# Nanobody substitutions against ClpS

The target is the ATP-dependent Clp protease adapter protein ClpS, from Gammaproteobacteria.

Target sequence: MSNLELFRLSLEKEGEEQEGDLDVAVVPEKTRLAPPPMYQVLLLNDDFTPMDFVVEVLGKFFSMPEEKATQIMLMVHTQGKAVCGVYSKDVAETKAQQVNEYSRENDHPLLCKTEKAN

Starting nanobody, numbered sequentially along the chain: QVQLVESGGGSVQAGGSLRLSCAASGSTSSIKILGWFRQAPGKEREGVAALITRYGVTYYANSVKGRFTVSLDNAKNTVYLQMNSLKPEDTALYYCAAALTDYWSALRPGVYDYWGQGTQVTVSA

Predicted starting complex, target first:
């Protein structure tokens, strides 16, 4: 069992992985695990969330130094949105939920979404 | 509690220049945006230029880009509007304004908490 590729493997959607076949009679092509899909976490622009709050959020939830957080905040402003990070599906969804909950606790409409990375 | 006093308005011929000043006093350390607005007779007040004090970012209305420059002298708590290549359509009452919250919509008057009395700029053809 050495170099294995599976010709019947279809790419799994939404972060699933497939295990390879274990005992095909000819030198089996082992099932190649599809890499899990990655998800982008995005902040969206709005008219009412203060710039300082966006910088705080980027530091708190994405561990950005202030200079980078400022650059990303300005990109949200000028381009309507910006990517804050790329993670596995569960981590990306957790990050977005944390940002949205924190924003509402502070009475800001800041919206954080996930999208499949591409 | 912020007070804003504009000066530097006047009459000038088209193609000329003026520099407006706005001296801020009171709780000036809490100011996050300094803006210039104008209102011509029969028109709504419109944003002209703004400066975000913490980040040094400036905004300009499309009608004044390349002709007007906003700047801040922190030591004097004074914001300036340098107006070059003036046109008759720049004729208006010019207001200085300050916001305590750095909303990104810095050219919208609704985000501003304090206003000056205004200084008249008249540009003759």
């Amino acid at each position: 069992m050495s170099n294995l590729e599976l010709f019947r493997l279809s790419l799994e959607k939404e972060g699933e992985e497939q295990e390879g076949d274990l005992d095909v009679a000819v030198v089996p092509e082992k099932t190649r695990l599809a890499p899990p899909p990655m998800y982008q976490v995005l902040l969206l622009n709005d008219d009412f969330t203060p710039m300082d709050f966006v910088v705080e959020v980027l530091g708190k939830f994405f561990s950005m130094p202030e200079e980078k957080a400022t650059q990303i905040m300005l990109m949200v402003h000028t381009q309507g949105k910006a990517v804050c990070g790329v993670y596995s599906k569960d981590v990306a969804e957790t990050k977005a939920q944390q940002v949205n909950e924190y924003s509402r606790e502070n009475d800001h409409p800041l919206l954080c979404k996930t999208e499949k990375a591409n | 509690q912020v007070q804003l006093v504009e000066s530097g308005g006047g009459s000038v011929q088209a193609g000329g220049s003026l520099r407006l000043s706005c001296a801020a006093s009171g709780s000036t350390s809490s100011i996050k945006i300094l803006g210039w607005f104008r209102q011509a007779p029969g028109k709504e007040r419109e944003g002209v230029a703004a400066l975000i004090t913490r980040y040094g970012v400036t905004y300009y209305a499309n009608s004044v880009k390349g002709r007007f420059t906003v700047s801040l002298d922190n030591a004097k708590n004074t914001v300036y509007l340098q107006m070059n290549s003036l046109k008759p359509e720049d004729t208006a009452l010019y207001y200085c304004a300050a916001a305590l919250t750095d909303y990104w919509s810095a050219l919208r008057p609704g985000v501003y908490d304090y206003w000056g009395q205004g200084t008249q700029v008249t540009v003759s053809a």

All structures and effects on binding described here are computed, not measured.

## CDR3 and its neighbors around the target's Asp47 and Met51

What does W104Y + S105R do in the binder's CDR3? The modelled interface improves, and this variant becomes the parent sequence. Ser105 hydrogen-bonds to the target's Asp47, whereas Arg105 lies against that loop residue and forms a salt bridge with it. Tyr104 keeps the tryptophan's contacts with the target's Met51 and His77 but trades Asp46 and Asp47 for Asn45 and Met73. Charge pairing plausibly helps, though neither substitution is tested alone.

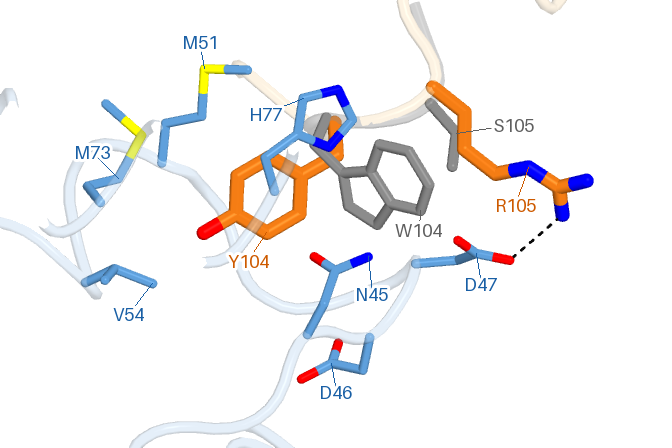
W104Y + S105R near the target's Asp47, Met51 and His77, with old side chains gray, new ones orange and target residues blue. Throughout, dashed lines are the polar contacts of just the one model drawn; only those that persist from model to model count as bonds in the text.

How does K32Y + Y55N + R105H, spanning all three CDRs, fare? It is a far poorer predicted binder, with no reliable placement on the target. In the parent, Lys32 pairs with the target's Asp52 and Arg105 with Asp47, while Tyr55 hydrogen-bonds to Asp52 and rests on Val55, Thr70 and Met73. Losing positive charge and a large ring could each be costly.

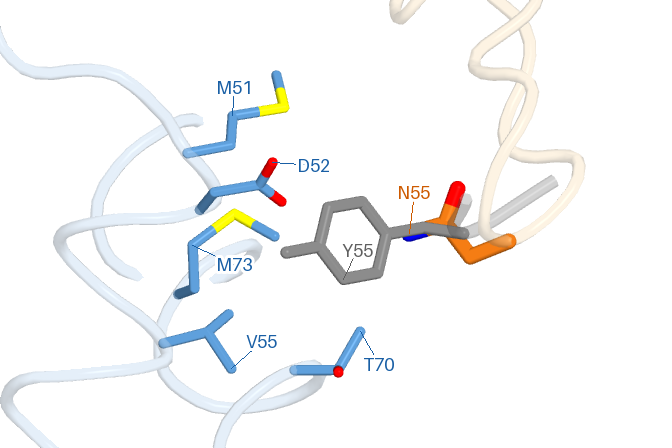
Y55N near the target's Asp52, Val55, Thr70 and Met73, with the variant laid onto the parent's pose.

What happens with D102E in CDR3? The modelled interface deteriorates sharply, leaving the pose uncertain. The binder's Asp102 makes a backbone-to-backbone hydrogen bond with the target's Met51, and its side chain hydrogen-bonds to the backbone of Met51 and Asp52, despite Asp52's like charge. Glutamate keeps the charge but is one carbon longer, suggesting that this arrangement depends on precise reach.

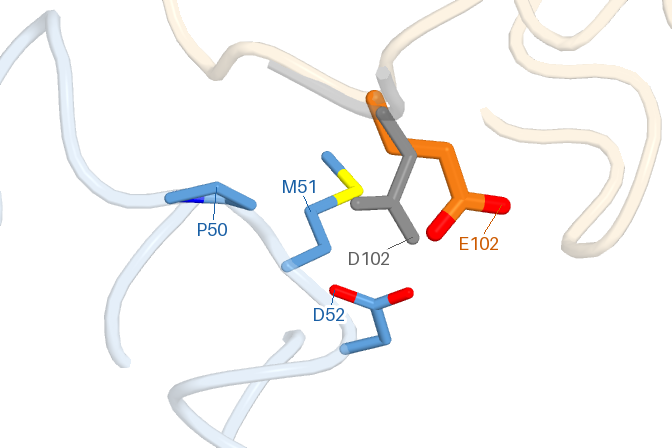
D102E beside the target's Pro50, Met51 and Asp52.

What about Y55F + D102Q + Y104P? This trial gives a much poorer predicted binder that cannot be placed with confidence. Phe55 lacks the hydroxyl that bonds to the target's Asp52, Gln102 is longer than aspartate and neutral, and Pro104 removes the ring lying on the target's Met51 and His77. Proline may also distort CDR3, but the causes cannot be separated.

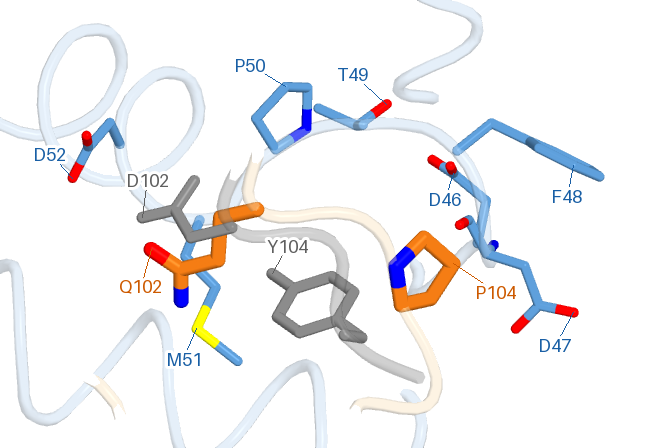
Y104P + D102Q near the target's Asp47, Met51 and Asp52, with the variant laid onto the parent's pose.

## CDR2 and CDR3 on the target's helical surface

How does Y55W + Y104W + V111I compare with the parent? It is a better predicted binder, and all three substitutions carry forward. In CDR2, Trp55 keeps the tyrosine's contacts with the target's Val55, Thr70 and Met73, also lies on Met51 and Asp52, and hydrogen-bonds to Thr70 instead of Asp52. The restored Trp104 covers the target's Met51 and His77 but not Asn45 or Met73, and the binder's Tyr59 loses its packing on Met51. CDR3 position 111 makes no lasting contact either way. The broader ring at 55 may suit this largely nonpolar patch, although its effect is not isolated.

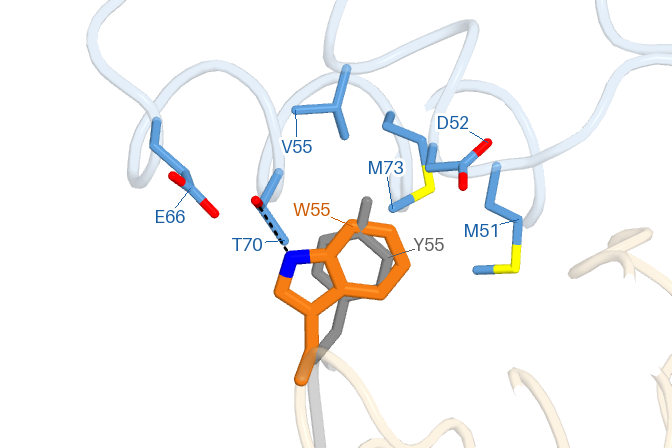
Y55W among the target's Met51, Asp52, Val55, Thr70 and Met73.

What follows from W104H + R108H in CDR3? Predicted binding is essentially unchanged, so the parent stays. His104 still rests on the target's Met51 and His77, and hydrogen-bonds to Asp47 and the backbone of Asp46. His108 gives up the arginine's salt bridge to Asp47 and has no steady partner. The gains and losses may cancel.

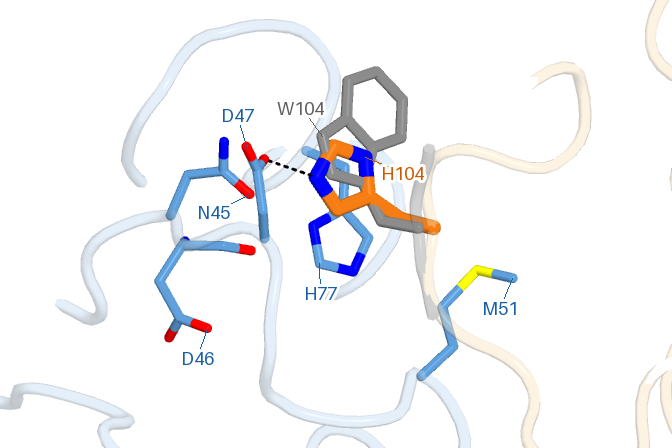
W104H near the target's Asp46, Asp47, Met51 and His77.

## CDR3 beside the target's Pro50, Met51 and Asp52

What does D102F do on its own? The modelled interface deteriorates greatly, and no dependable pose emerges. Phenylalanine removes the like charge near the target's Asp52, but its side chain cannot hydrogen-bond to the backbone of Met51 and Asp52. In this parent, those bonds seem to matter more than the repulsion.

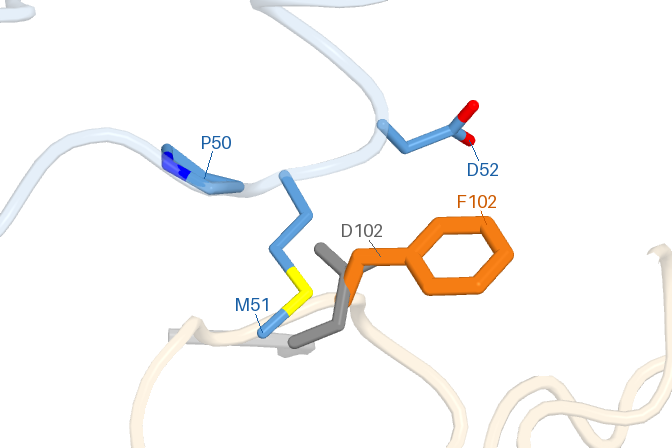
D102F next to the target's Pro50, Met51 and Asp52.

And D102H + W104L + R108H? The result is a far poorer predicted binder whose position is unresolved. The binder gives up Asp102's grip on the target backbone, Trp104's ring over the target's Met51 and His77, and the arginine that pairs with Asp47. His108 appeared earlier without a net penalty, so suspicion falls mainly on the other two substitutions.

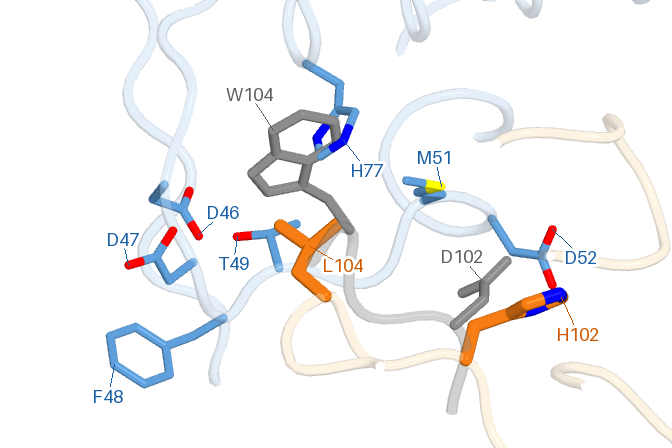
W104L + D102H near the target's Asp47, Met51, Asp52 and His77.

What is the effect of T101V in CDR3? The modelled interface improves, and Val101 joins the parent sequence. Both threonine and valine sit against the target's Pro50, so no new contact explains the gain. Valine has nearly the same shape, with a methyl replacing the hydroxyl, which probably suits proline's nonpolar ring better.

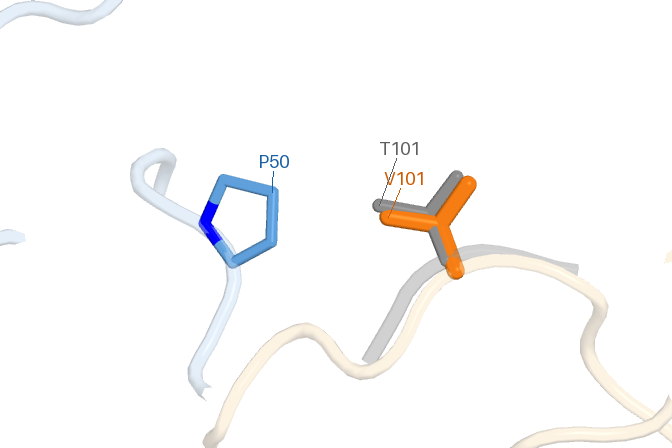
T101V against the target's Pro50.

Where does Y59F + D102T + Y103G lead? It yields a much poorer predicted binder, without a trustworthy pose. Tyr59 in CDR2 only grazes the target's Met51 and Leu74, so its hydroxyl seems a minor loss. Likelier causes are replacing Asp102, with its bonds to the target backbone, and removing the Tyr103 ring from the target's Phe48. Glycine may also loosen the loop.

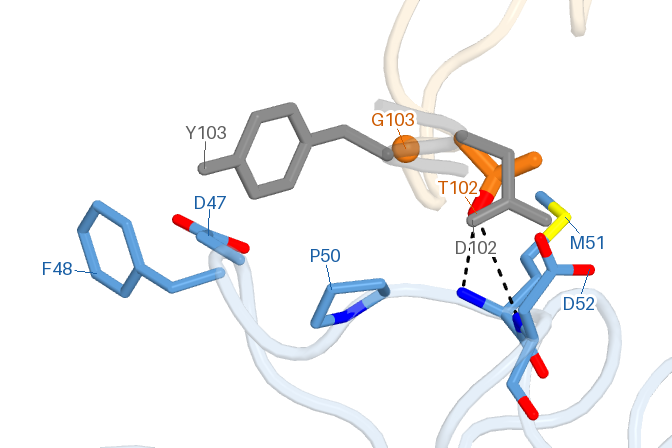
D102T + Y103G near the target's Phe48, Pro50, Met51 and Asp52.

## The binder's side chains around the target's Met51

What does I52F change in CDR2? The modelled interface is about as good as before, and the substitution is not kept. The binder's Ile52 only brushes the target's Met51, while Phe52 settles against it. Aromatic rings often pair well with methionine, but here the closer contact brings no clear benefit.

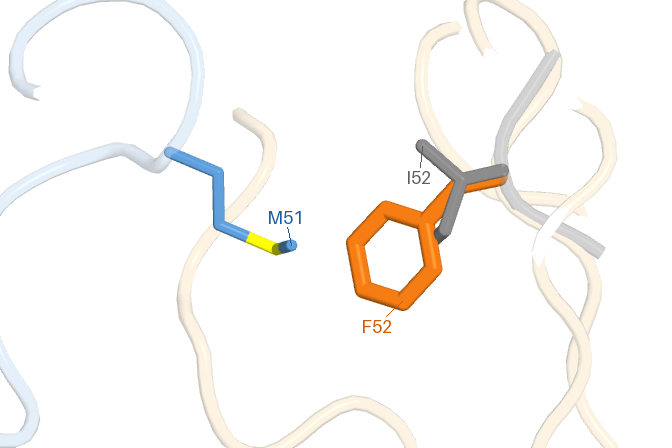
I52F beside the target's Met51.

How does the combination I52F + Y59K + D102F perform? It is a better predicted binder and becomes the parent. Phe52 lies on the target's Met51, and Lys59 has no steady contact. Phe102 keeps the backbone-to-backbone bond with Met51 and rests on Met51 and Asp52, without aspartate's side-chain bonds or like charge. The binder's Trp104 now reaches the target's Leu74 and Thr78 but loses a hydrogen bond to Asp47, while Lys32 and Arg54 lose their salt bridges to the target's Asp52.

Nonpolar packing appears to replace a polar network. Alone, I52F was neutral and D102F very damaging, so context matters. The two rings may cooperate around the target's Met51, but Lys59, or the Val101 acquired since D102F was first tried, could also contribute.

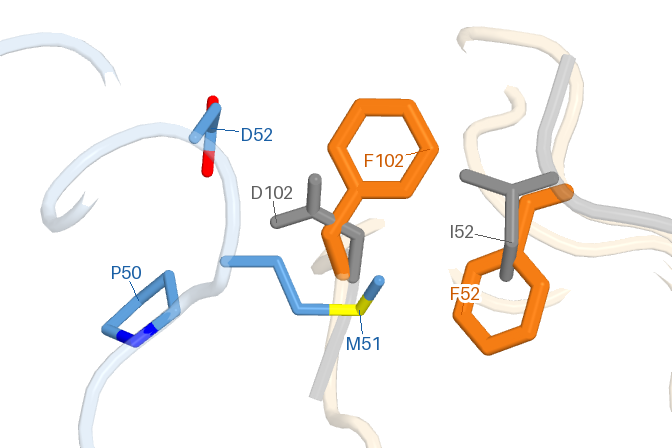
D102F + I52F around the target's Pro50, Met51 and Asp52.

What happens with W104L alone? The modelled interface deteriorates markedly. Leu104 still touches the target's Met51 and His77 but misses Leu74 and Thr78. The binder's Val57 also loses the target's Leu74, and Arg108 its salt bridge to Asp47. Since tyrosine and histidine were accommodated in earlier designs, a flat ring may matter more here than nonpolar character alone.

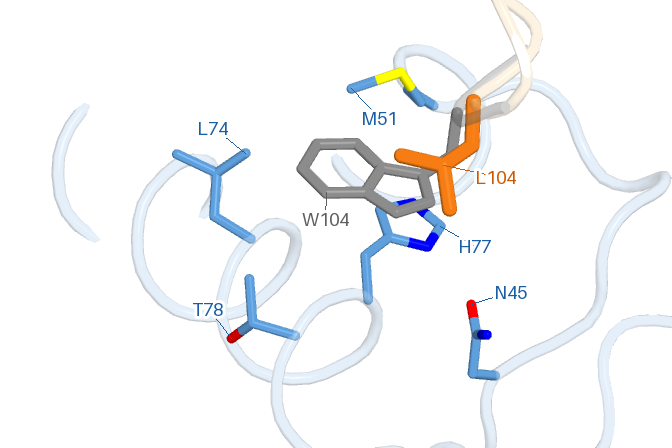
W104L near the target's Met51, Leu74, His77 and Thr78.

## CDR2 and CDR3 from the target's Asp47 to Glu66

What comes of R54G + R105Y? This is a far poorer predicted binder, with no convincing docked arrangement. In the parent, Arg54 of CDR2 forms a salt bridge with the target's Glu66, and Arg105 of CDR3 does so with Asp47. Neither replacement is charged, so lost attraction to these acidic residues is a likely cause, though each one's share is unknown.

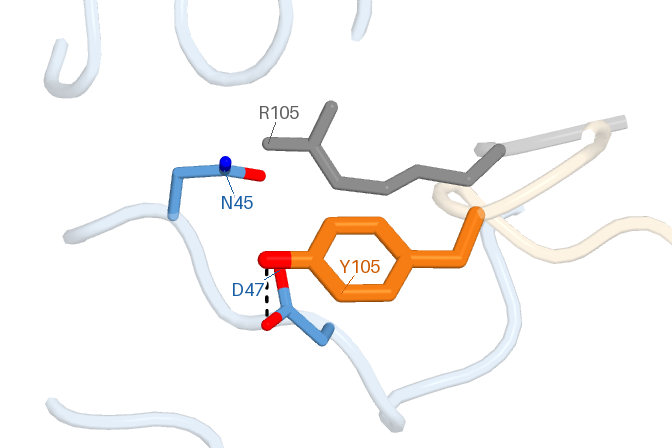
R105Y near the target's Asn45 and Asp47.

How does F52V + W55N + W104Q fare? The modelled interface deteriorates severely, and the binder's placement becomes uncertain. All three original rings touch the target's Met51, and the tryptophans extend over the surrounding helical surface. Smaller side chains, two of them polar, probably cannot cover that area.

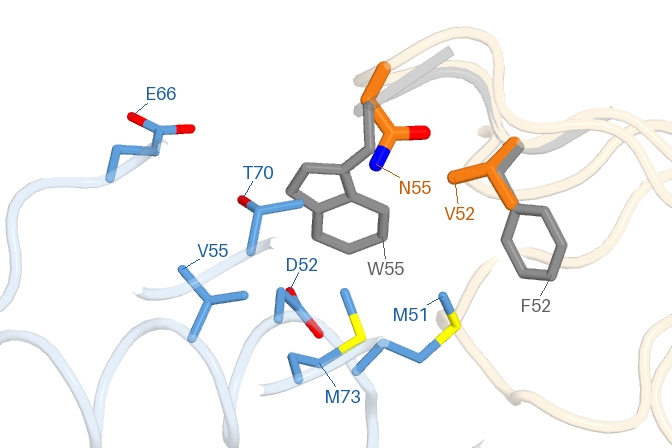
W55N + F52V near the target's Met51, Val55, Thr70 and Met73, with the variant laid onto the parent's pose.

What does R54W do in CDR2? It makes a poorer predicted binder, so the parent stands. Trp54 leans on the target's Asp52 but cannot form the salt bridge to Glu66, and the binder's Trp55 loses contact with the target's Val55. This acidic spot appears to prefer positive charge to added bulk.

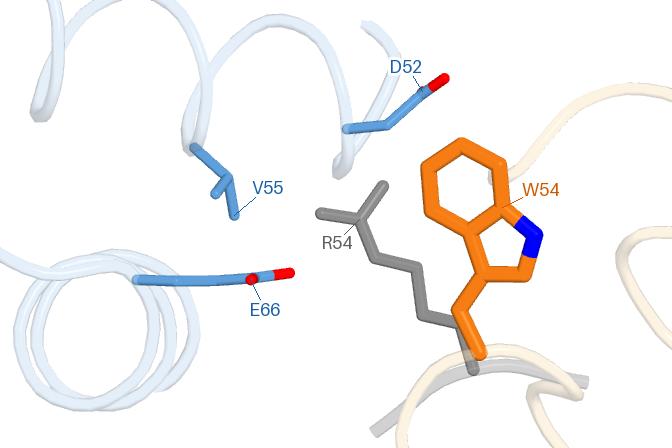
R54W near the target's Asp52, Val55 and Glu66.

## What ClpS wants from a binder

The best design carries I52F + Y55W + Y59K + T101V + D102F + S105R + V111I. It is a far better predicted binder than the starting nanobody, with a confidently modelled interface.

Its sequence: QVQLVESGGGSVQAGGSLRLSCAASGSTSSIKILGWFRQAPGKEREGVAALFTRWGVTKYANSVKGRFTVSLDNAKNTVYLQMNSLKPEDTALYYCAAALVFYWRALRPGIYDYWGQGTQVTVSA

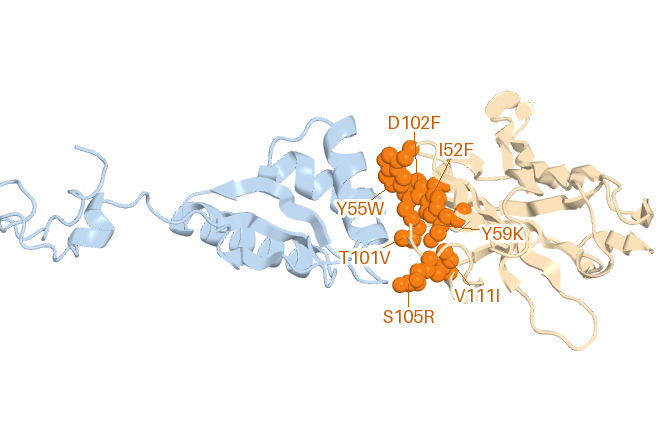
The whole final complex, with the target pale blue, the binder pale orange and side chains that differ from the start as orange spheres.

The predictions favor aromatic rings around the target's Met51, supplied by the binder's Phe52, Trp55, Phe102 and Trp104, with the tryptophans reaching Val55, Thr70, Met73, Leu74, His77 and Thr78. Nearby, the binder's Val101 gives the target's Pro50 a small nonpolar partner, Tyr103 covers Phe48, and Val57 meets Leu74.

They also favor positive charge facing the target's acidic residues: the binder's Arg54 for Glu66, and Arg105 and Arg108 for Asp47, although Arg108 appears replaceable alongside His104. Position 102 keeps its backbone bond to the target's Met51 using either aspartate or, with suitable accompanying substitutions, phenylalanine.

The predictions argue against replacing Asp102 in isolation, putting leucine at 104 or trading Arg54 for tryptophan. Combinations that strip away several rings or positive charges are also best avoided.